Substitutions in a minibinder against a bacterial MIP18 family-like domain-containing protein

The starting design was a 69-residue minibinder that laid two helices against a surface formed mostly by loops of its target, a bacterial MIP18 family-like domain-containing protein. None of the binders was made or assayed, and all structures and binding effects were predicted.

Target sequence: MTDQTATSPDTGAHAAPPPAAPEAPAFDPMARAKELAILDALRTVVDPEIGMNVVELALIKQIITGPDQTEVKMILTTPFCPYAGSMIQQIKEATEEVVGHDVKVTLLAERWDPRDAGLMW

Starting design: SRAMEIRRARIDHFYLINQILDRFPDSPRIIQIAKDYHARFMAMVRNGATPDELRRHMDDLRAAVRAAQ

Predicted complex (target, then binder):
Amino acid sequence: MTDQTATSPDTGAHAAPPPAAPEAPAFDPMARAKELAILDALRTVVDPEIGMNVVELALIKQIITGPDQTEVKMILTTPFCPYAGSMIQQIKEATEEVVGHDVKVTLLAERWDPRDAGLMW
Amino acid sequence: SRAMEIRRARIDHFYLINQILDRFPDSPRIIQIAKDYHARFMAMVRNGATPDELRRHMDDLRAAVRAAQ
């Protein structure tokens, strides 16, 4: 028996991205409290094309917290947004004010769906 | 209200752009049409376009995409 990849069972290639709400793995209260504080801070960051904040638009897809590293995974409402750079920088800075260390912001290729934000049916 | 109608048109337009890009991911011509119409839509919003004008612009985008196929 030689499994050269140490492959873990995979639940499938079609797994959807996690929902916008923060989900701490294994109920870590410190990580969850930090995630909620980050989301609260991100409500100050507005998408200038729509005039709504990035949290209510469901643009924040995942927040990953650690003791000295944090990553925010996000999307844009369109790939044509000329404000993408400034929004990423504002998200980075608002998150850094909460966590006190450098923050990585990752832009995902996922298309925005307003139904994820409750904006249409 | 008029403000709510404009907000809904903006949301619908952004979704329409994404639907076009999903349907035609390999057409540089259609991608450029979507980009140009998005820029024009945003200029129309800044210049005070009515909800009806915004909806007509969205219909024009749909027609331009059909013509480019």

On the binder's first helix, Arg7, Arg10 and Phe14 lay along the target loop bearing Glu49, Ile50 and Met52, while Ile11 and Tyr15 met target Pro114 and nearby residues. Binder Asn18 hydrogen-bonded to the target backbone, and binder Asp22 formed a salt bridge with target Arg111. Target Phe80 sat among binder Ile17 and Leu21 from the first helix and Ala34, Lys35 and His38 from the second. Each design was compared with the parent sequence, meaning the best one up to that point.

1. Binder Asn18, which hydrogen-bonded to the backbone of target Thr77 and Trp112, was changed to Thr. The modelled complex appeared far less stable than that of the parent sequence. Thr18 rested against target Arg111 without either bond, and binder Tyr15 lost its hydrogen bond to target Arg115. In this setting, the shorter side chain probably left two target loops poorly anchored.

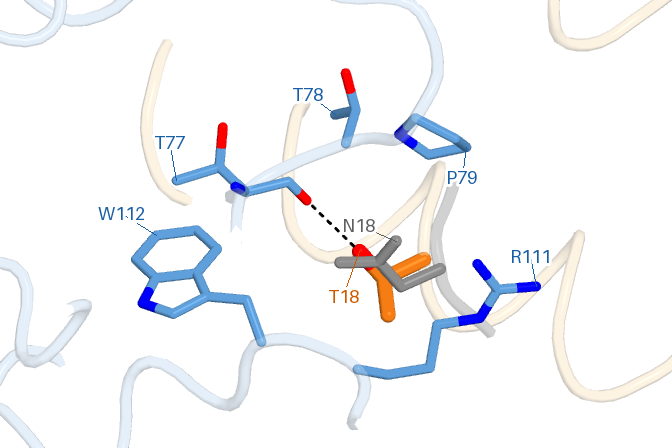
Asn18 to Thr, with the old side chain in gray, the new one in orange, and target residues including Thr77, Arg111 and Trp112 in blue. Throughout, dashed lines are the polar contacts of just the one model drawn; the description keeps to bonds found in a majority of the models.

2. On the second helix, binder Lys35, which lay against target Phe80, was changed to Ala. The binder was expected to bind about as tightly as before, and Lys35 stayed. Ala35 still touched the ring, suggesting that lysine's long chain and charge added little.

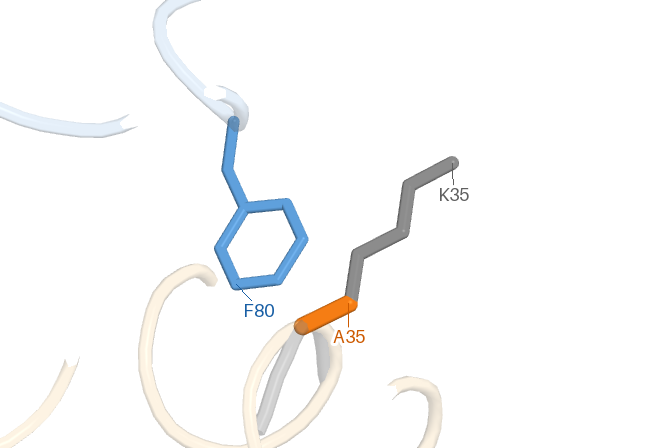
Lys35 to Ala beside target Phe80.

3. Binder Ile31, a second-helix residue that only grazed target Phe80, was changed to Leu. The substitution was predicted to be neutral for binding and was not kept. Leu31 made fuller contact with the ring, but this extra packing at the edge of the site brought no evident benefit.

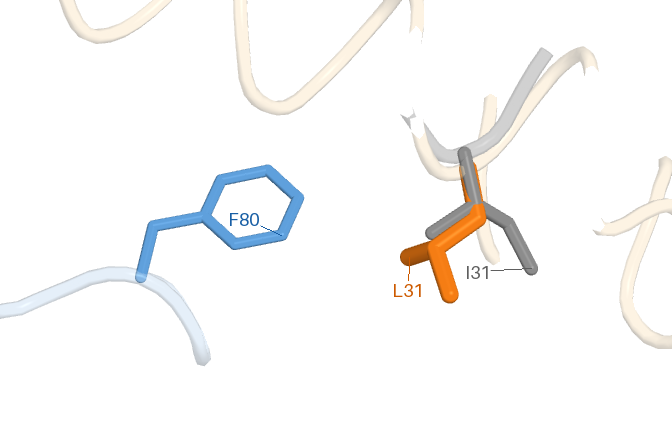
Ile31 to Leu beside target Phe80.

4. Binder Lys35, next to target Phe80, was changed to Met. In the prediction, the binder bound more loosely. Met35 kept the same partner, so the contacts did not explain the decline.

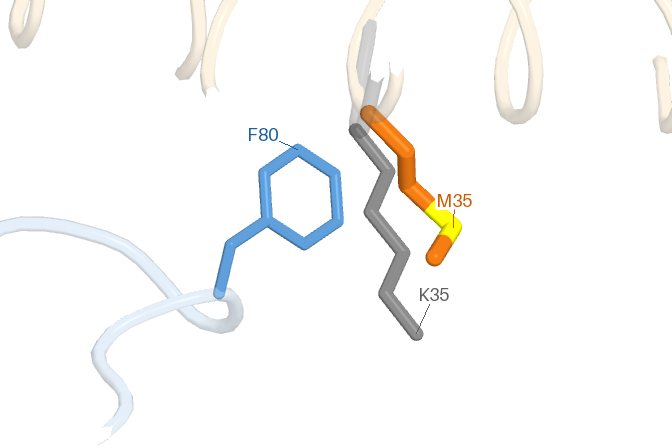
Lys35 to Met beside target Phe80.

5. Binder Ala34, whose methyl group met target Phe80, was changed to Ile. The modelled binder held the target far less firmly. Ile34 still touched the ring, but binder Asp22 no longer packed against target Arg111. The branched side chain may have crowded a close fit and shifted the binder.

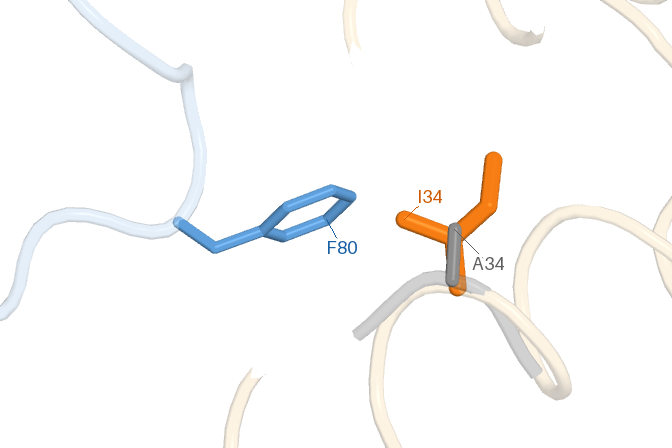
Ala34 to Ile beside target Phe80.

6. Binder Phe14, nestled among target Glu49, Ile50, Thr77, Thr78 and Trp112, was changed to Trp. The computed complex appeared much less stable than that of the parent sequence. The binder could not be placed reliably, perhaps because the larger indole did not fit where three target loops met.

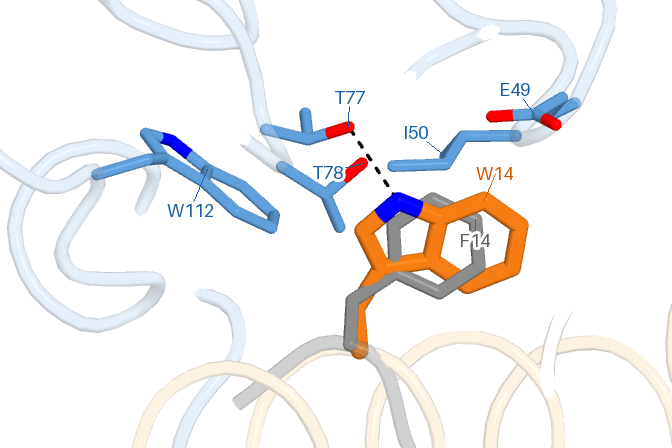
Phe14 to Trp with target Glu49, Ile50, Thr77, Thr78 and Trp112.

7. Binder Asn18, which bridged the backbones of target Thr77 and Trp112, was changed to Arg. The binder was expected to bind far less tightly. No dependable arrangement of the complex emerged. A long, positive side chain plausibly fitted poorly so near the target backbone and target Arg111.

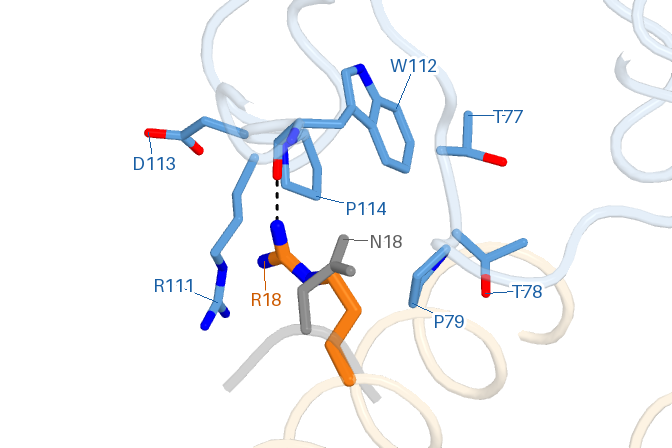
Asn18 to Arg with target residues including Thr77, Arg111 and Trp112.

8. Binder Ala34, set against target Phe80, was changed to Trp. The substitution amounted to a large predicted loss of binding. The binder's position became uncertain, but together with the Ile result, this suggested that the site had room only for a small side chain.

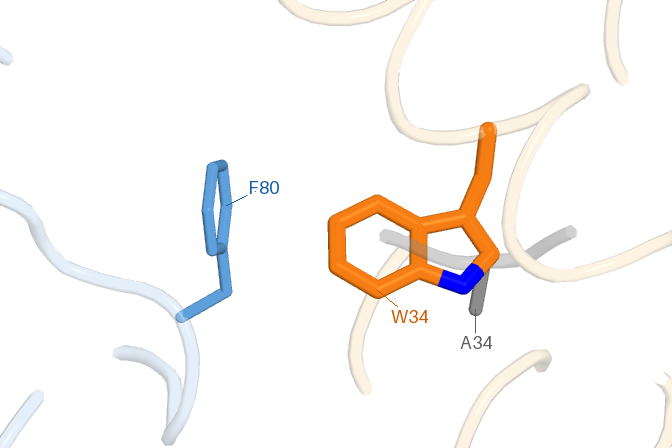
Ala34 to Trp with target Phe80.

9. Early in the first helix, binder Arg7, which leaned on target Met52, was changed to Leu. The prediction indicated tighter binding, and this design became the parent sequence. Leu7 met the same methionine, whose nonpolar side chain was probably better matched by a compact hydrocarbon than by a flexible, charged arginine.

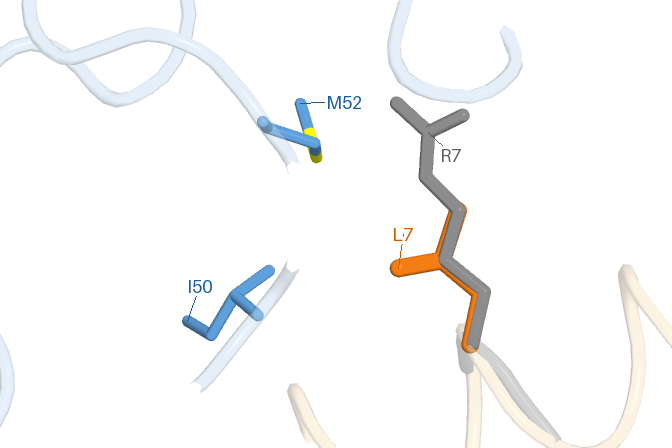
Arg7 to Leu near target Ile50 and Met52, with the old binder laid onto the new pose.

10. With Leu7 in place, binder Lys35, adjoining target Phe80, was changed to Tyr. The modelled binder held the target less firmly. Tyr35 stayed against the ring, while binder Leu21 lost touch with target Arg111. Given the results with Ala and Met, this position seemed to tolerate trimming but to disfavor large hydrophobic replacements.

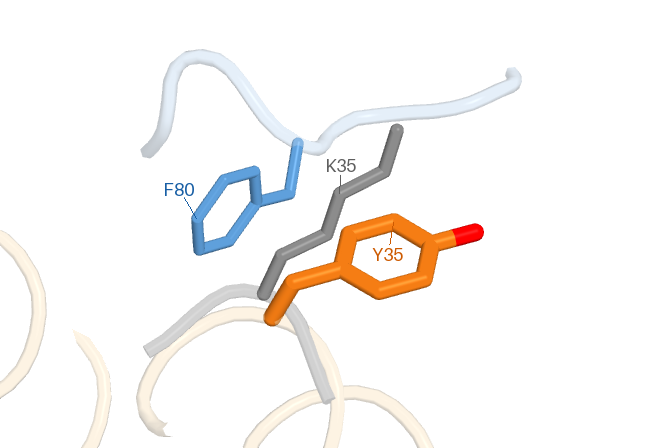
Lys35 to Tyr beside target Phe80.

11. Binder Phe14, surrounded by target Glu49, Ile50, Thr77, Thr78 and Trp112, was changed to Trp, this time alongside Leu7. The predicted complex appeared far less stable than that of the parent sequence. Again there was no trustworthy placement, so Leu7 apparently could not offset the presumed crowding.

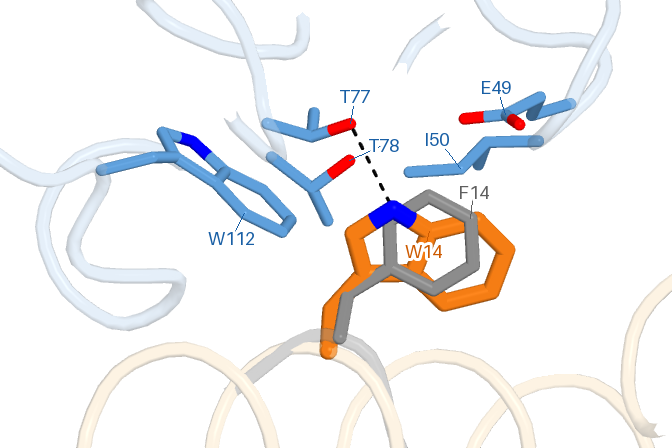
Phe14 to Trp with target Glu49, Ile50, Thr77, Thr78 and Trp112.

12. Binder Arg10, which hydrogen-bonded to the backbone of target Glu49 and touched target Ile50, was changed to Phe. Binding was expected to be about as tight, and the parent sequence was retained. Phe10 kept the Ile50 contact without the bond. Binder Leu7 and Phe14 lost contacts with that target loop, while new ones formed, including a hydrogen bond from binder Tyr15 to target Asp113. The gains and losses may have cancelled.

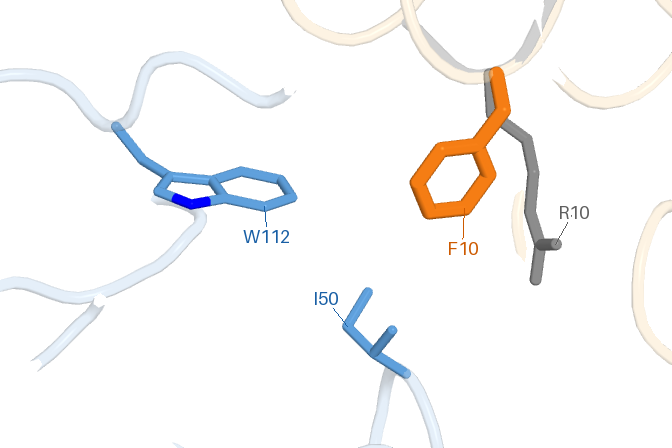
Arg10 to Phe near target Ile50 and Trp112, with the old binder laid onto the new pose.

13. Binder His38, which hydrogen-bonded to target Glu49 and flanked target Phe80, was changed to Tyr. The substitution was a major setback for predicted binding. Tyr38 kept both interactions and reached target Thr78, but binder Ile17 lost contact with that threonine. Binder Arg10 also left target Ile50, and binder Tyr15 lost its bond to target Arg115. The longer side chain probably displaced the first helix.

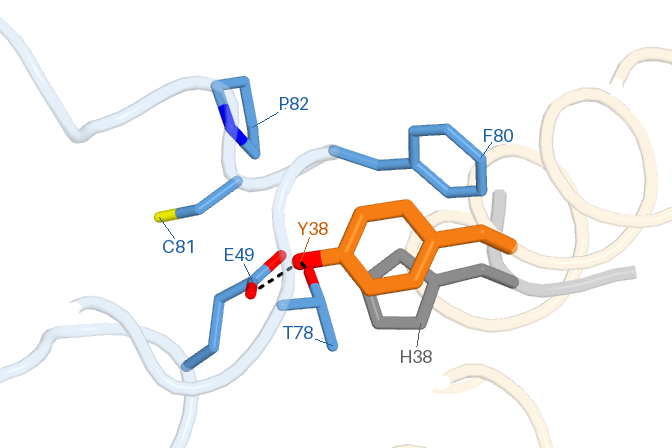
His38 to Tyr with target residues including Glu49, Thr78 and Phe80.

14. Binder His38, between target Glu49 and Phe80, was changed to Asp. According to the prediction, the binder bound much more loosely. Asp38 touched the ring but made no bond to the glutamate, and binder Arg10 and Tyr15 lost the same contacts as in design 13. Repulsion between the two carboxylates likely compounded the missing bond.

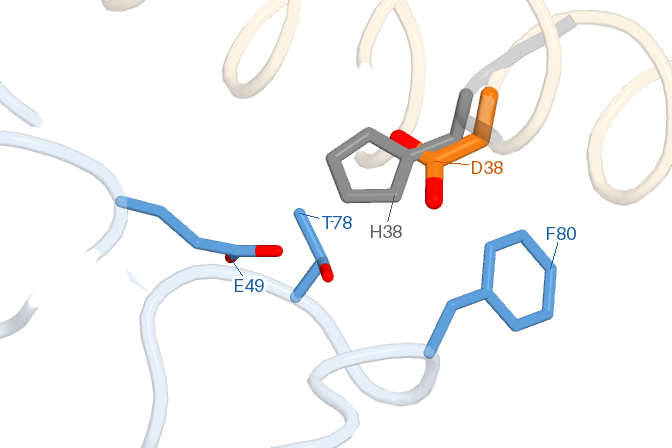
His38 to Asp with target Glu49, Thr78 and Phe80.

15. Binder Arg10, in contact with target Ile50 and the backbone of target Glu49, was changed to Lys. The modelled binder held the target more firmly, and Lys10 joined Leu7 in the parent sequence. Lysine preserved the backbone hydrogen bond but no longer lay against Ile50. Its smaller charged tip may have suited the loop, although the contacts alone did not account for the gain.

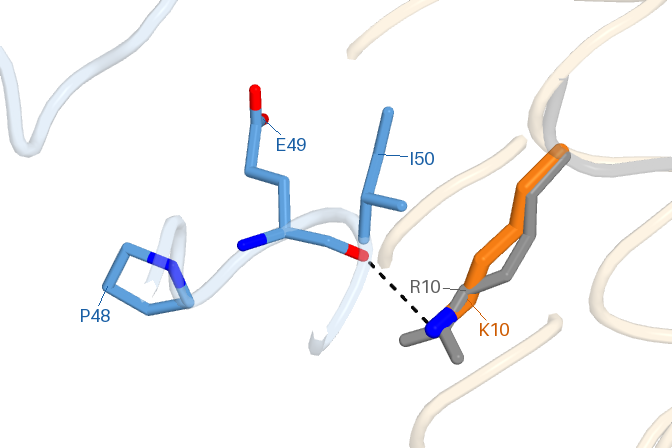
Arg10 to Lys with target Pro48, Glu49 and Ile50.

16. Binder Tyr15, which covered target Asp113, Pro114 and Met120 and hydrogen-bonded to target Arg115, was changed to Phe. The computed complex appeared about as stable as before, and Tyr15 stayed. Phe15 retained the packing without the bond, suggesting that the ring mattered more than the hydroxyl. Loss of this bond alone was therefore unlikely to explain the earlier declines.

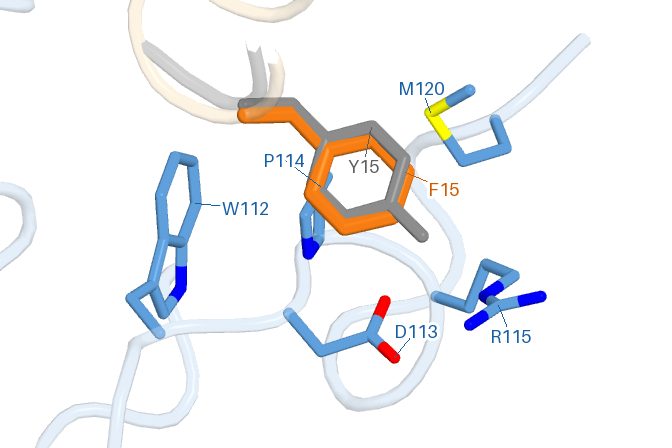
Tyr15 to Phe with target residues including Asp113, Pro114, Arg115 and Met120.

17. Binder Ile11, seated on target Trp112, Pro114 and Leu119, was changed to Glu. The binder was expected to bind far less tightly. Glu11 kept only the tryptophan and proline contacts. Binder Arg8 lost a hydrogen bond to the backbone of target Leu119, and binder Tyr15 parted from target Met120. Placing a charge in this hydrophobic patch was probably costly.

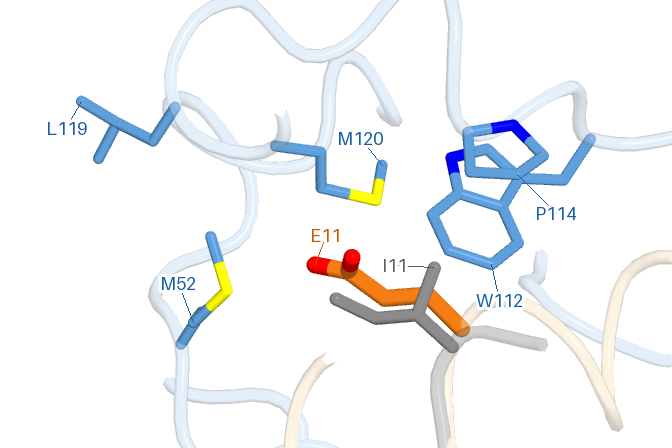
Ile11 to Glu with target residues including Trp112, Pro114, Leu119 and Met120.

18. Binder Phe14, whose ring contacted target Glu49, Ile50, Thr77, Thr78 and Trp112, was changed to Asn. The substitution was a predicted gain for binding and entered the parent sequence. Asn14 hydrogen-bonded to target Glu49 and Thr77 while touching Thr78, and binder Lys10 came into contact with target Ile50. The small amide seemed to satisfy polar groups that the ring had merely covered, without the bulk of Trp.

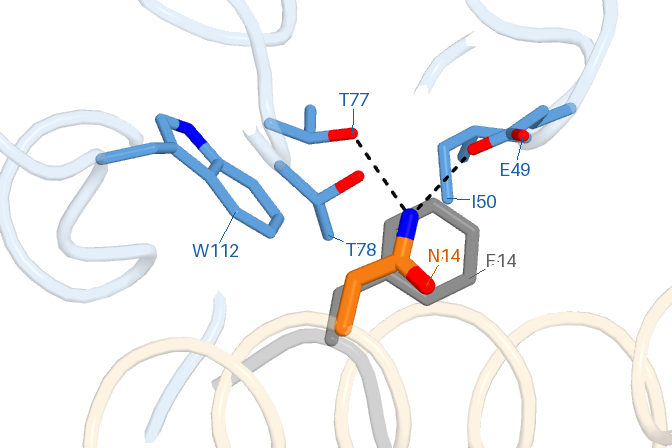
Phe14 to Asn with target Glu49, Ile50, Thr77, Thr78 and Trp112.

19. With Asn14 in place, binder Asn18, which bonded to the backbone of target Thr77 and Trp112 and touched target Arg111, was changed to Thr. The binder was predicted to bind much as before, and Asn18 stayed. Thr18 kept only the arginine contact, binder Lys10 lost its backbone bond to target Glu49, and binder Ile11 left target Trp112 and Pro114. These losses did not explain why a substitution so damaging in design 1 was now tolerated. Asn14, which gained packing against target Ile50 and Thr77, may have supplied another anchor, though binder positions 7 and 10 had also changed.

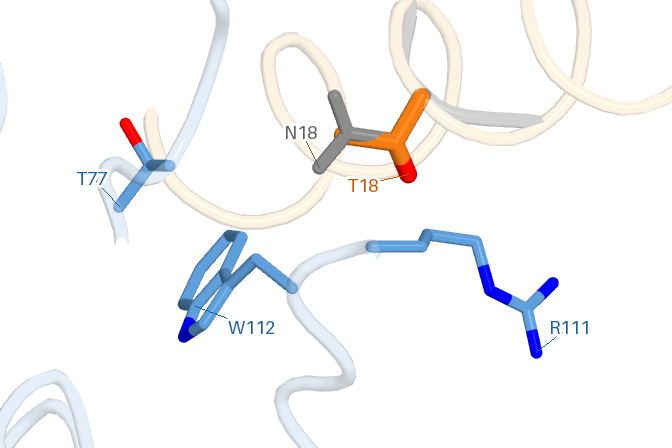
Asn18 to Thr near target Thr77, Arg111 and Trp112, with the old binder laid onto the new pose.

The best sequence overall was design 18, combining Arg7 to Leu, Arg10 to Lys and Phe14 to Asn. It was predicted to bind far better than the starting design, and its interface was modelled with confidence.

Final design: SRAMEILRAKIDHNYLINQILDRFPDSPRIIQIAKDYHARFMAMVRNGATPDELRRHMDDLRAAVRAAQ

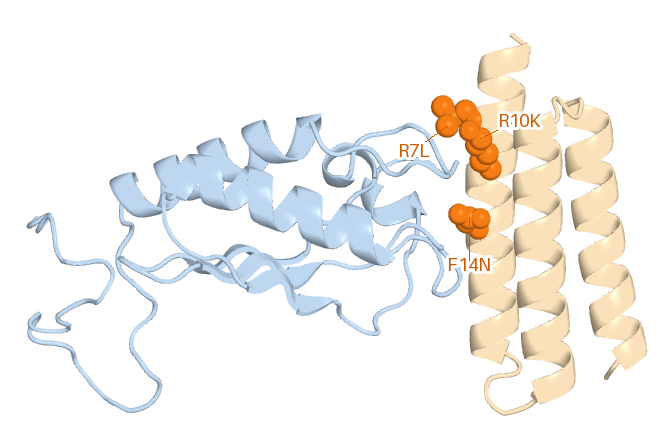
The whole final complex, with the target in pale blue, the binder in pale orange and side chains that differ from the start as orange spheres.

On the binder's first helix, the predictions favored hydrophobic side chains opposite nonpolar patches: Leu7 against target Met52, Ile11 against target Trp112, Pro114 and Leu119, and Tyr or Phe at position 15 over target Pro114. Where the target loops offered polar groups, they favored hydrogen-bonding partners: Lys10 for the backbone of target Glu49, and Asn14 for target Glu49 and Thr77. Binder Asn18 bridged the target backbone and proved replaceable by Thr only in the final sequence. On the second helix, they favored a small Ala34 against target Phe80, Lys or Ala at position 35, and His38 linking target Phe80 and Glu49. They disfavored Glu at binder position 11, Trp at 14, Arg at 18, added bulk at 34, Met or Tyr at 35, and Tyr or Asp at 38.